Client: The target is dihydromethanopterin reductase.

Target sequence: MIDVRCICAIGQRGQLGLNGHLPWEGNTDPLFVEDVTRFFALTMGHVLIAGPKTVASVPEFAFKDRTIDVIRSHEDPEAVLKRYPGRRIFVGGGIAVWNVYAKYIQHWDVTRLPYDGEADRWFDPAWLVGGPLRS

Starting minibinder: QELTPQERLDRLFLDILSSTSPRAWFALGPVIDYAARRPGASPELRALYREFGAWVRNEARRLSPEERRARAREFKRRYLALRAQ

Predicted starting complex, target first:
Amino acid sequence: MIDVRCICAIGQRGQLGLNGHLPWEGNTDPLFVEDVTRFFALTMGHVLIAGPKTVASVPEFAFKDRTIDVIRSHEDPEAVLKRYPGRRIFVGGGIAVWNVYAKYIQHWDVTRLPYDGEADRWFDPAWLVGGPLRS
Amino acid sequence: QELTPQERLDRLFLDILSSTSPRAWFALGPVIDYAARRPGASPELRALYREFGAWVRNEARRLSPEERRARAREFKRRYLALRAQ
Repeated sequence: MIDVRCICAIGQRGQLGLNGHLPWEGNTDPLFVEDVTRFFALTMGHVLIAGPKTVASVPEFAFKDRTIDVIRSHEDPEAVLKRYPGRRIFVGGGIAVWNVYAKYIQHWDVTRLPYDGEADRWFDPAWLVGGPLRS
Repeated sequence: QELTPQERLDRLFLDILSSTSPRAWFALGPVIDYAARRPGASPELRALYREFGAWVRNEARRLSPEERRARAREFKRRYLALRAQ
């Protein structure tokens, strides 16, 4: 298991979520929409592992052109990752999943969006220190 | 193989049109609305984006699943024809 990645977007202060949704949900400005299109383009053909709440927001068509594995944070992360030998794996969150998987993520693709509003979930900089590689 | 912003939008929009689930259409409404406003799109393509968005917002929910699938296929055929230009 040599290709474990994360792709995520954060607000200006590290905002990741608000009331179970992205803080910028519904925003039609180009940078926010381009982030959505980029997520689907980069994950196409690869593996996406994520918690149940995150996967519940995934459109049905995404299951047809990538492998989606609904996982829980208490599962053994090495066992989960070994399900996909030779595959590129994106760790899709939420926070509990990222807390467990951060040390396995070799590349963090983090986009900082021009959002500076409320949040109740935050990017944790400690995730970058614990990994085998930093971006 | 990095895709351009337009290529990423095109790929995702084709996925949206190919979906049989209204949930996907509604969840990705901002993408549809953005596509309709892009300055580089031809008038015909902008009209398609606008018409699909309006259909999703105003009509699709009242149709049966089969009727929705049939209508979405019509939009998809039109989109592919315009893309082939």

Consultant: Every structure and outcome here is a computed prediction, and none is measured.

Client: The first trial gives the binder R8N, A41S and E67Q. R8, in helix 1, rests against target T37, R38 and A41; the other two make no steady contact. What would you expect for binding?

Consultant: Probably stronger, by prediction, so this becomes the baseline, the design that further mutations build on. N8 keeps target T37 and A41 but leaves R38, while binder P5 and Y34 settle against target E34. Removing a positive charge beside target R38 may help, though no mutation is tested alone.

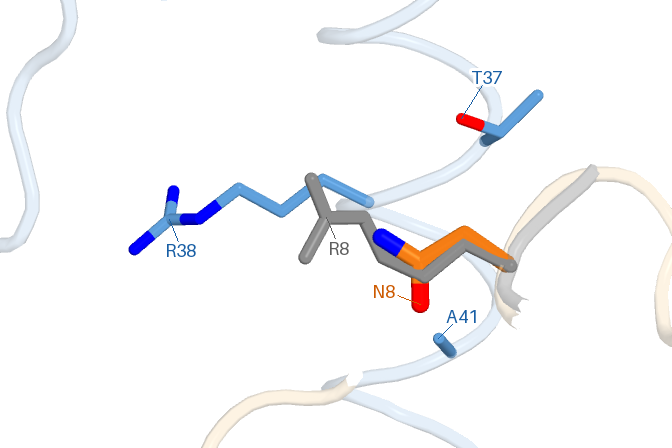
R8N beside target T37, R38 and A41, with the old side chain gray, the new one orange and target residues blue. Throughout, dashed lines are the polar contacts of just the one model drawn; the text counts only contacts that most of the models share.

Client: P5 touches target E34, and L12 sits against target T37, F40 and F61. Tag P5T with L12F: better, worse or tie.

Consultant: Far worse in prediction, with no reliable binding arrangement. Phenylalanine may be too bulky for leucine's spot, although losing the proline could also matter.

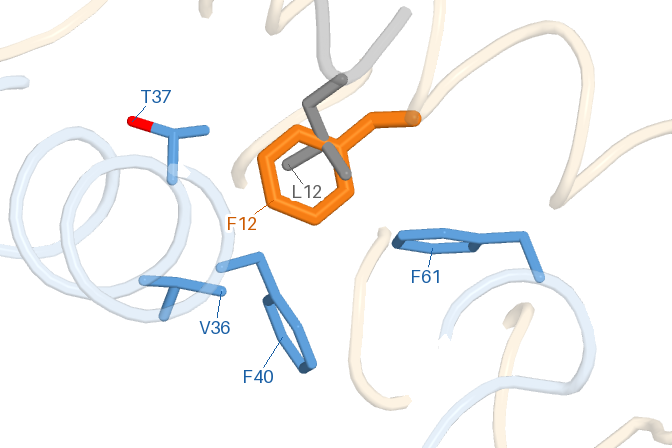
L12F among target V36, T37, F40 and F61.

Client: In the baseline, R23 and A27 of helix 2 have no steady partners. True or false: R23K with A27Q would cost some binding.

Consultant: False; predicted binding improves, and both join the baseline. K23 hydrogen-bonds to the backbone of target A56, and Q27 to that of S57. Long polar side chains seem suited to reaching this backbone, but the credit can't be divided.

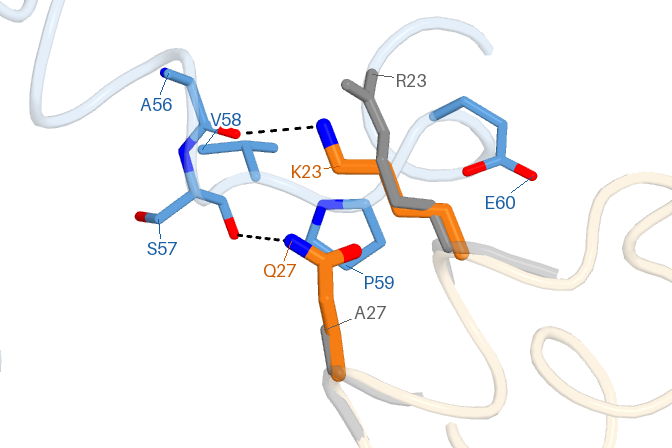
R23K and A27Q near target A56, S57, V58, P59 and E60.

Client: What should E2R, A24S and R37D do? E2 forms a salt bridge with target R38, touches L42 and lies near D109. Binder A24 meets target F61, and binder R37 hydrogen-bonds to target T28, including its backbone.

Consultant: Probably weaken binding greatly; the prediction finds no dependable placement. E2R would put a positive charge by target R38, serine adds polarity beside an aromatic ring, and aspartate lacks arginine's reach and hydrogen-bond donors. Any could be responsible.

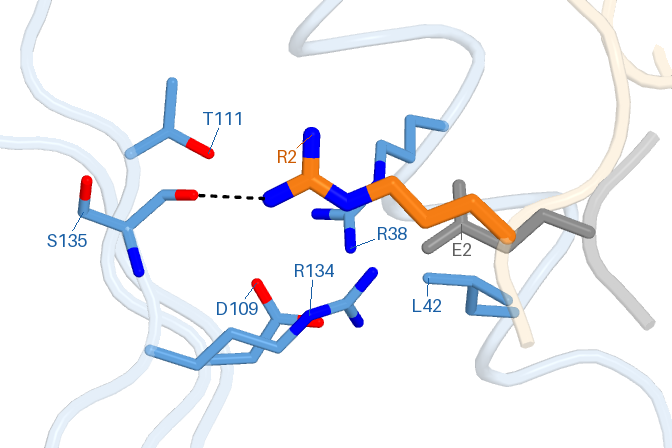
E2R with nearby target residues, including R38, L42 and D109.

Client: Better, worse or tie for D33T, Y34V and R37K, all in helix 2? D33 grazes target T28, where R37 bonds. Y34 lies against target P30, V33 and E34, hydrogen-bonding to E34.

Consultant: Worse, as modelled. Binder P30, T33 and V34 all press on target T28, but V34 loses target E34 and K37 holds nothing steadily. The extra packing apparently can't replace the lost hydrogen bonds.

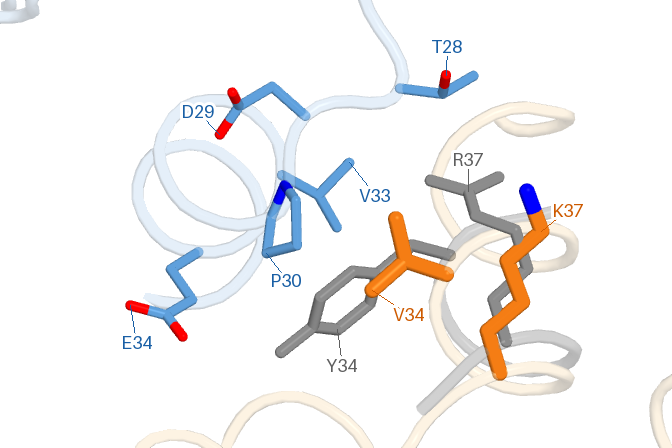
Y34V and R37K near target T28, P30, V33 and E34.

Client: L28, in helix 2, contacts target P59 and F61. True or false: L28M would lose binding.

Consultant: False; it is predicted to gain binding and becomes the baseline. M28 keeps both partners and adds target F40, so flexible methionine probably fits this hydrophobic patch better. Binder I16 now meets target F61 and binder Q27 meets target P59, although K23 gives up its hydrogen bond.

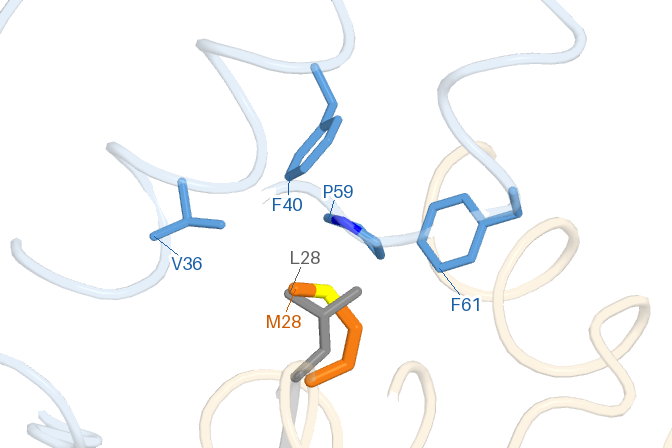
L28M among target V36, F40, P59 and F61.

Client: What do you expect from E2D with V31I? E2 pairs with target R38, near D109, and V31 touches target V33.

Consultant: Much weaker predicted binding. Yet D2 keeps the salt bridge, I31 adds target V36 and T37, and binder N8 gains target R38. The contacts don't explain this loss.

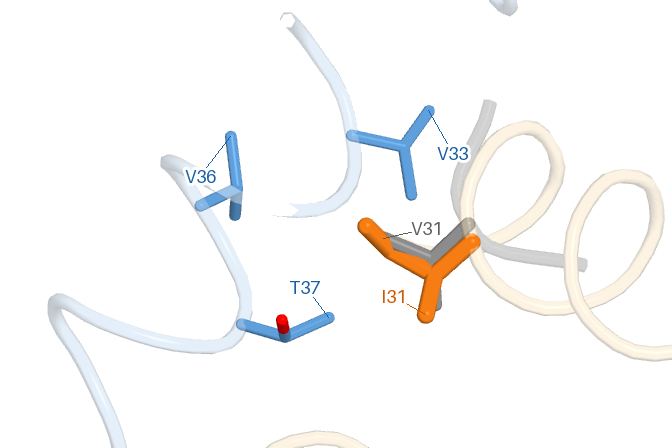
V31I beside target V33, V36 and T37.

Client: How would you tag L12K, which replaces the helix 1 leucine against target T37, F40 and F61?

Consultant: Far worse, with no credible complex predicted. This mutation stands alone, and the likely cost is burying a charge against two aromatic rings.

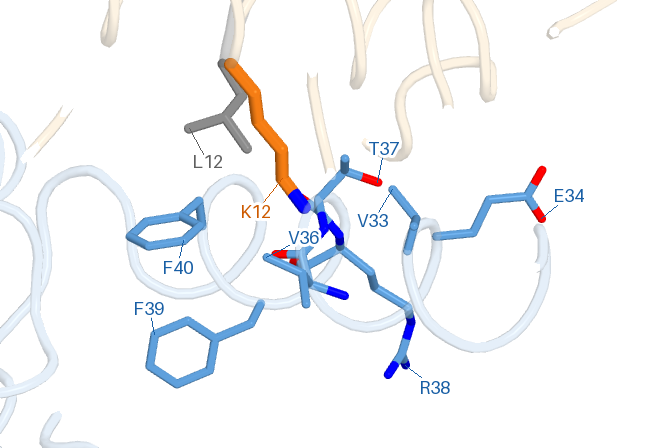
L12K laid onto the baseline's pose, near target V36, T37 and F40.

Client: K23 only brushes target A56, while M28 contacts target F40, P59 and F61. True or false: K23Y with M28Y would cost binding.

Consultant: True; much of the predicted binding is lost, and the binder's position becomes uncertain. A rigid ring may not fit where methionine bends, though K23Y could contribute.

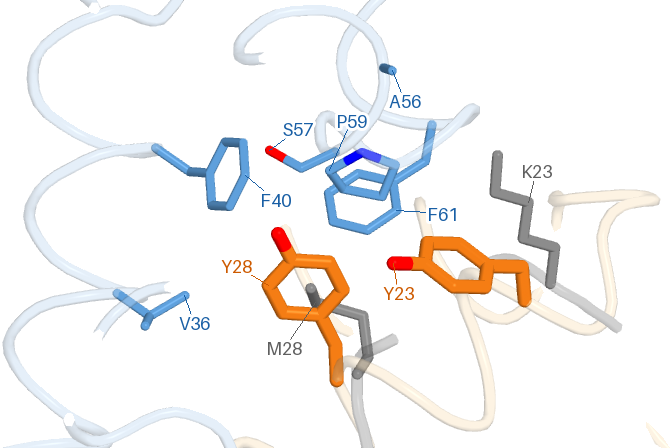
M28Y and K23Y near target F40, A56, S57, P59 and F61.

Client: What might E2D, I16M and R37Y do? E2 pairs with target R38, I16 leans on target F61, and R37 bonds to target T28.

Consultant: Weaken binding sharply, according to the prediction, which offers no trustworthy placement. Tyrosine probably can't reproduce arginine's hydrogen bonds, but E2D also appears in an earlier large loss, so the cause stays open.

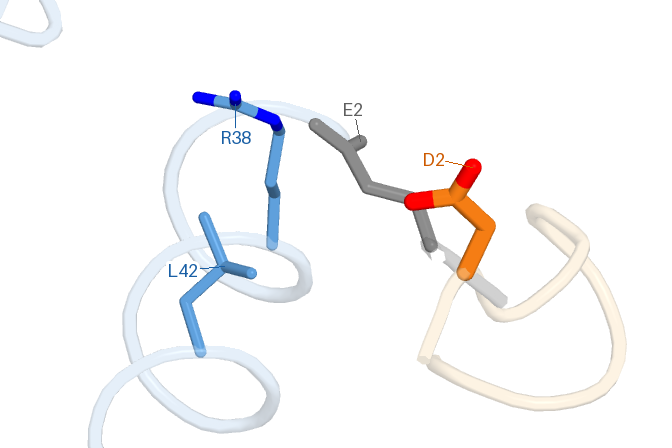
E2D laid onto the baseline's pose, beside target R38 and L42.

Client: Please tag S21H, P30Q and Y34I. Loop residue S21 touches target E60, binder P30 touches target G26, and Y34 covers target P30, V33 and E34.

Consultant: Far worse in prediction, without a settled binding mode. Isoleucine can't supply tyrosine's hydrogen bond, which is one plausible cause among three altered contact sites.

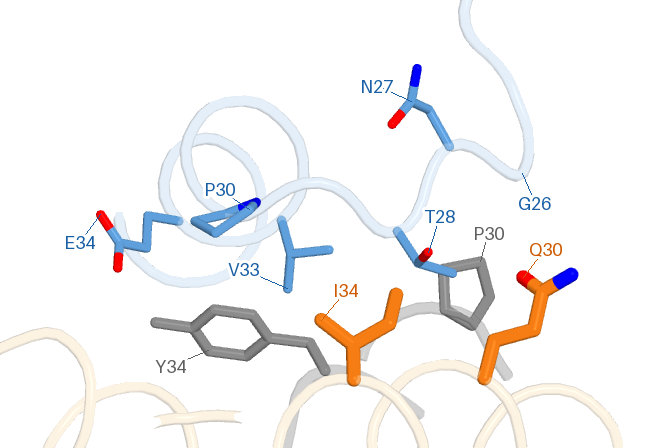
Y34I and P30Q laid onto the baseline's pose, near target G26, P30, V33 and E34.

Client: R73, in helix 4, has no lasting contact with the target. True or false: R73A would cost binding.

Consultant: False; predicted binding stays about the same. A73 makes no steady contact either, as suits a position away from the interface. The baseline keeps R73.

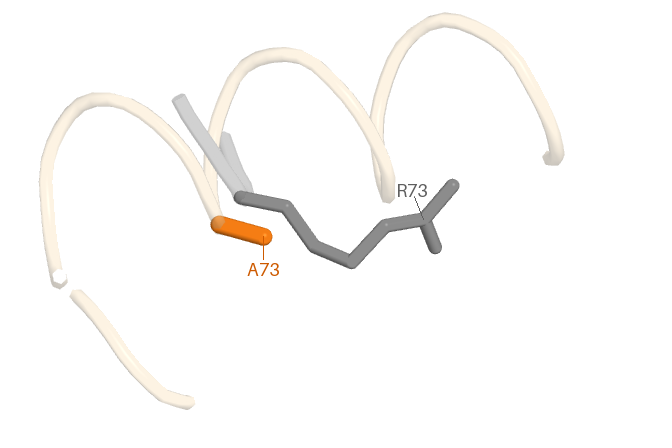
R73A, with no target residue close enough to draw.

Client: What would E2W with P30T do? E2 has its salt bridge to target R38, and binder P30 rests on target G26.

Consultant: Probably weaken binding, as computed. T30 keeps target G26 and adds T28, and binder Q27 gains a bond to the backbone of target A56. However, W2 finds no steady partner, and binder Y34 stops packing against target E34. The missing salt bridge may be part of the cost.

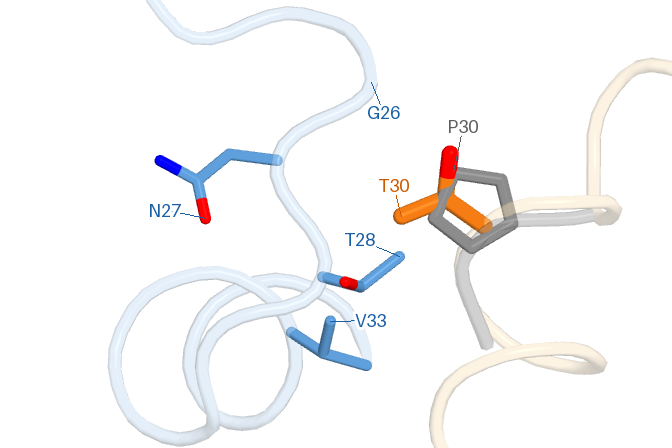
P30T near target G26, N27, T28 and V33.

Client: A24, in helix 2, sits against target F61. Is A24Y better, worse or a tie?

Consultant: Far worse; the modelled binder has no convincing place on the target. Alanine likely allows a close approach to target F61 that leaves no room for tyrosine.

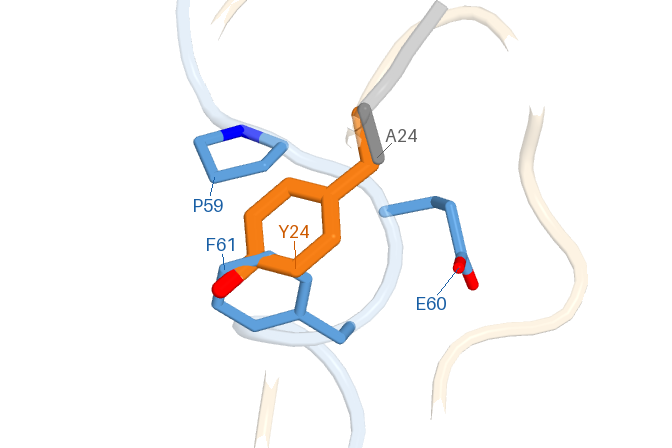
A24Y laid onto the baseline's pose, beside target P59, E60 and F61.

Client: Loop residue T20 has no steady contact, and binder P30 touches target G26. True or false: T20W with P30T would lose binding.

Consultant: True, predicted binding drops. W20 gains no steady contact, while T30 again adds target T28 and Q27 again bonds to target A56. Both P30T trials lose, which hints that proline's shape matters, but neither isolates it.

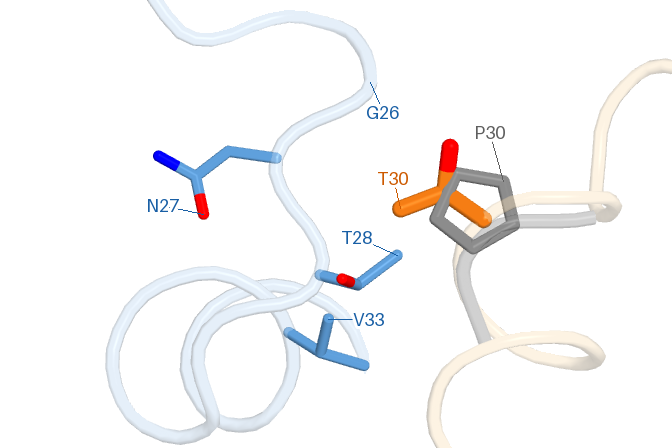
P30T beside target G26, N27, T28 and V33.

Client: What do you expect of Q27L, Y34Q and R37S? Q27 bonds to target S57 and touches P59; Y34 and R37 hydrogen-bond to target E34 and T28, respectively.

Consultant: Far weaker predicted binding, with no reliable arrangement. Leucine's side chain can't hydrogen-bond, glutamine lacks tyrosine's ring and serine is short, so several anchors probably go together.

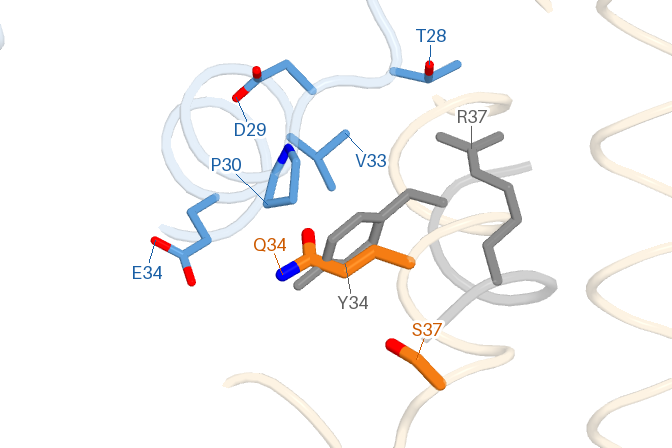
Y34Q and R37S near target T28, P30, V33 and E34.

Client: Tag E2Q with R37H, which replace the partners of target R38 and T28.

Consultant: Far worse, by prediction. Neither Q2 nor H37 holds a steady contact, although binder N8 picks up target R38. Losing the salt bridge and the hydrogen bonds together is the likely reason.

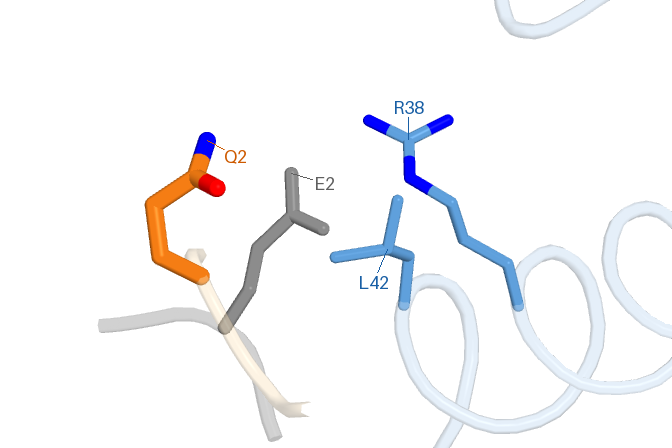
E2Q beside target R38 and L42.

Client: Which design is best overall?

Consultant: The one carrying R8N, R23K, A27Q, L28M, A41S and E67Q. It is predicted to be far better than the start, with a confidently modelled interface.

Final sequence: QELTPQENLDRLFLDILSSTSPKAWFQMGPVIDYAARRPGSSPELRALYREFGAWVRNEARRLSPEQRRARAREFKRRYLALRAQ

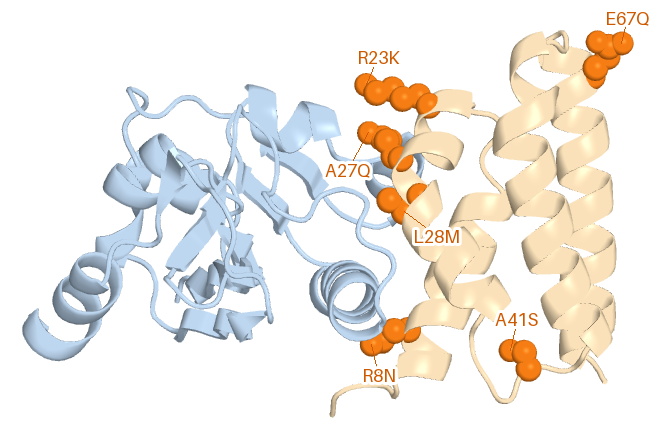
The whole final complex, with the target pale blue, the binder pale orange and side chains that differ from the start as orange spheres.

Client: What does this target want from a binder?

Consultant: The predictions favor a closely fitted hydrophobic core around target F40 and F61, made by binder L12, I16, a small A24 and a flexible M28. A positive charge at binder position 12 or a large ring at 24 is enough alone to cause a large predicted loss. Rings at 12 and 28, and isoleucine for V31, also look risky, though each comes with another mutation.

Around that core, they favor polar side chains with enough reach: glutamine at 27 for the backbone of target S57, tyrosine at 34 for target E34, arginine at 37 for target T28, and glutamate at 2 for target R38. Neutral asparagine at 8 and proline at 30 also appear to suit the binder. Every trial replacing binder E2, P30, Y34 or R37 fares worse, always with several mutations at once, so the predictions favor keeping them and avoiding trades of hydrogen bonds or salt bridges for extra packing.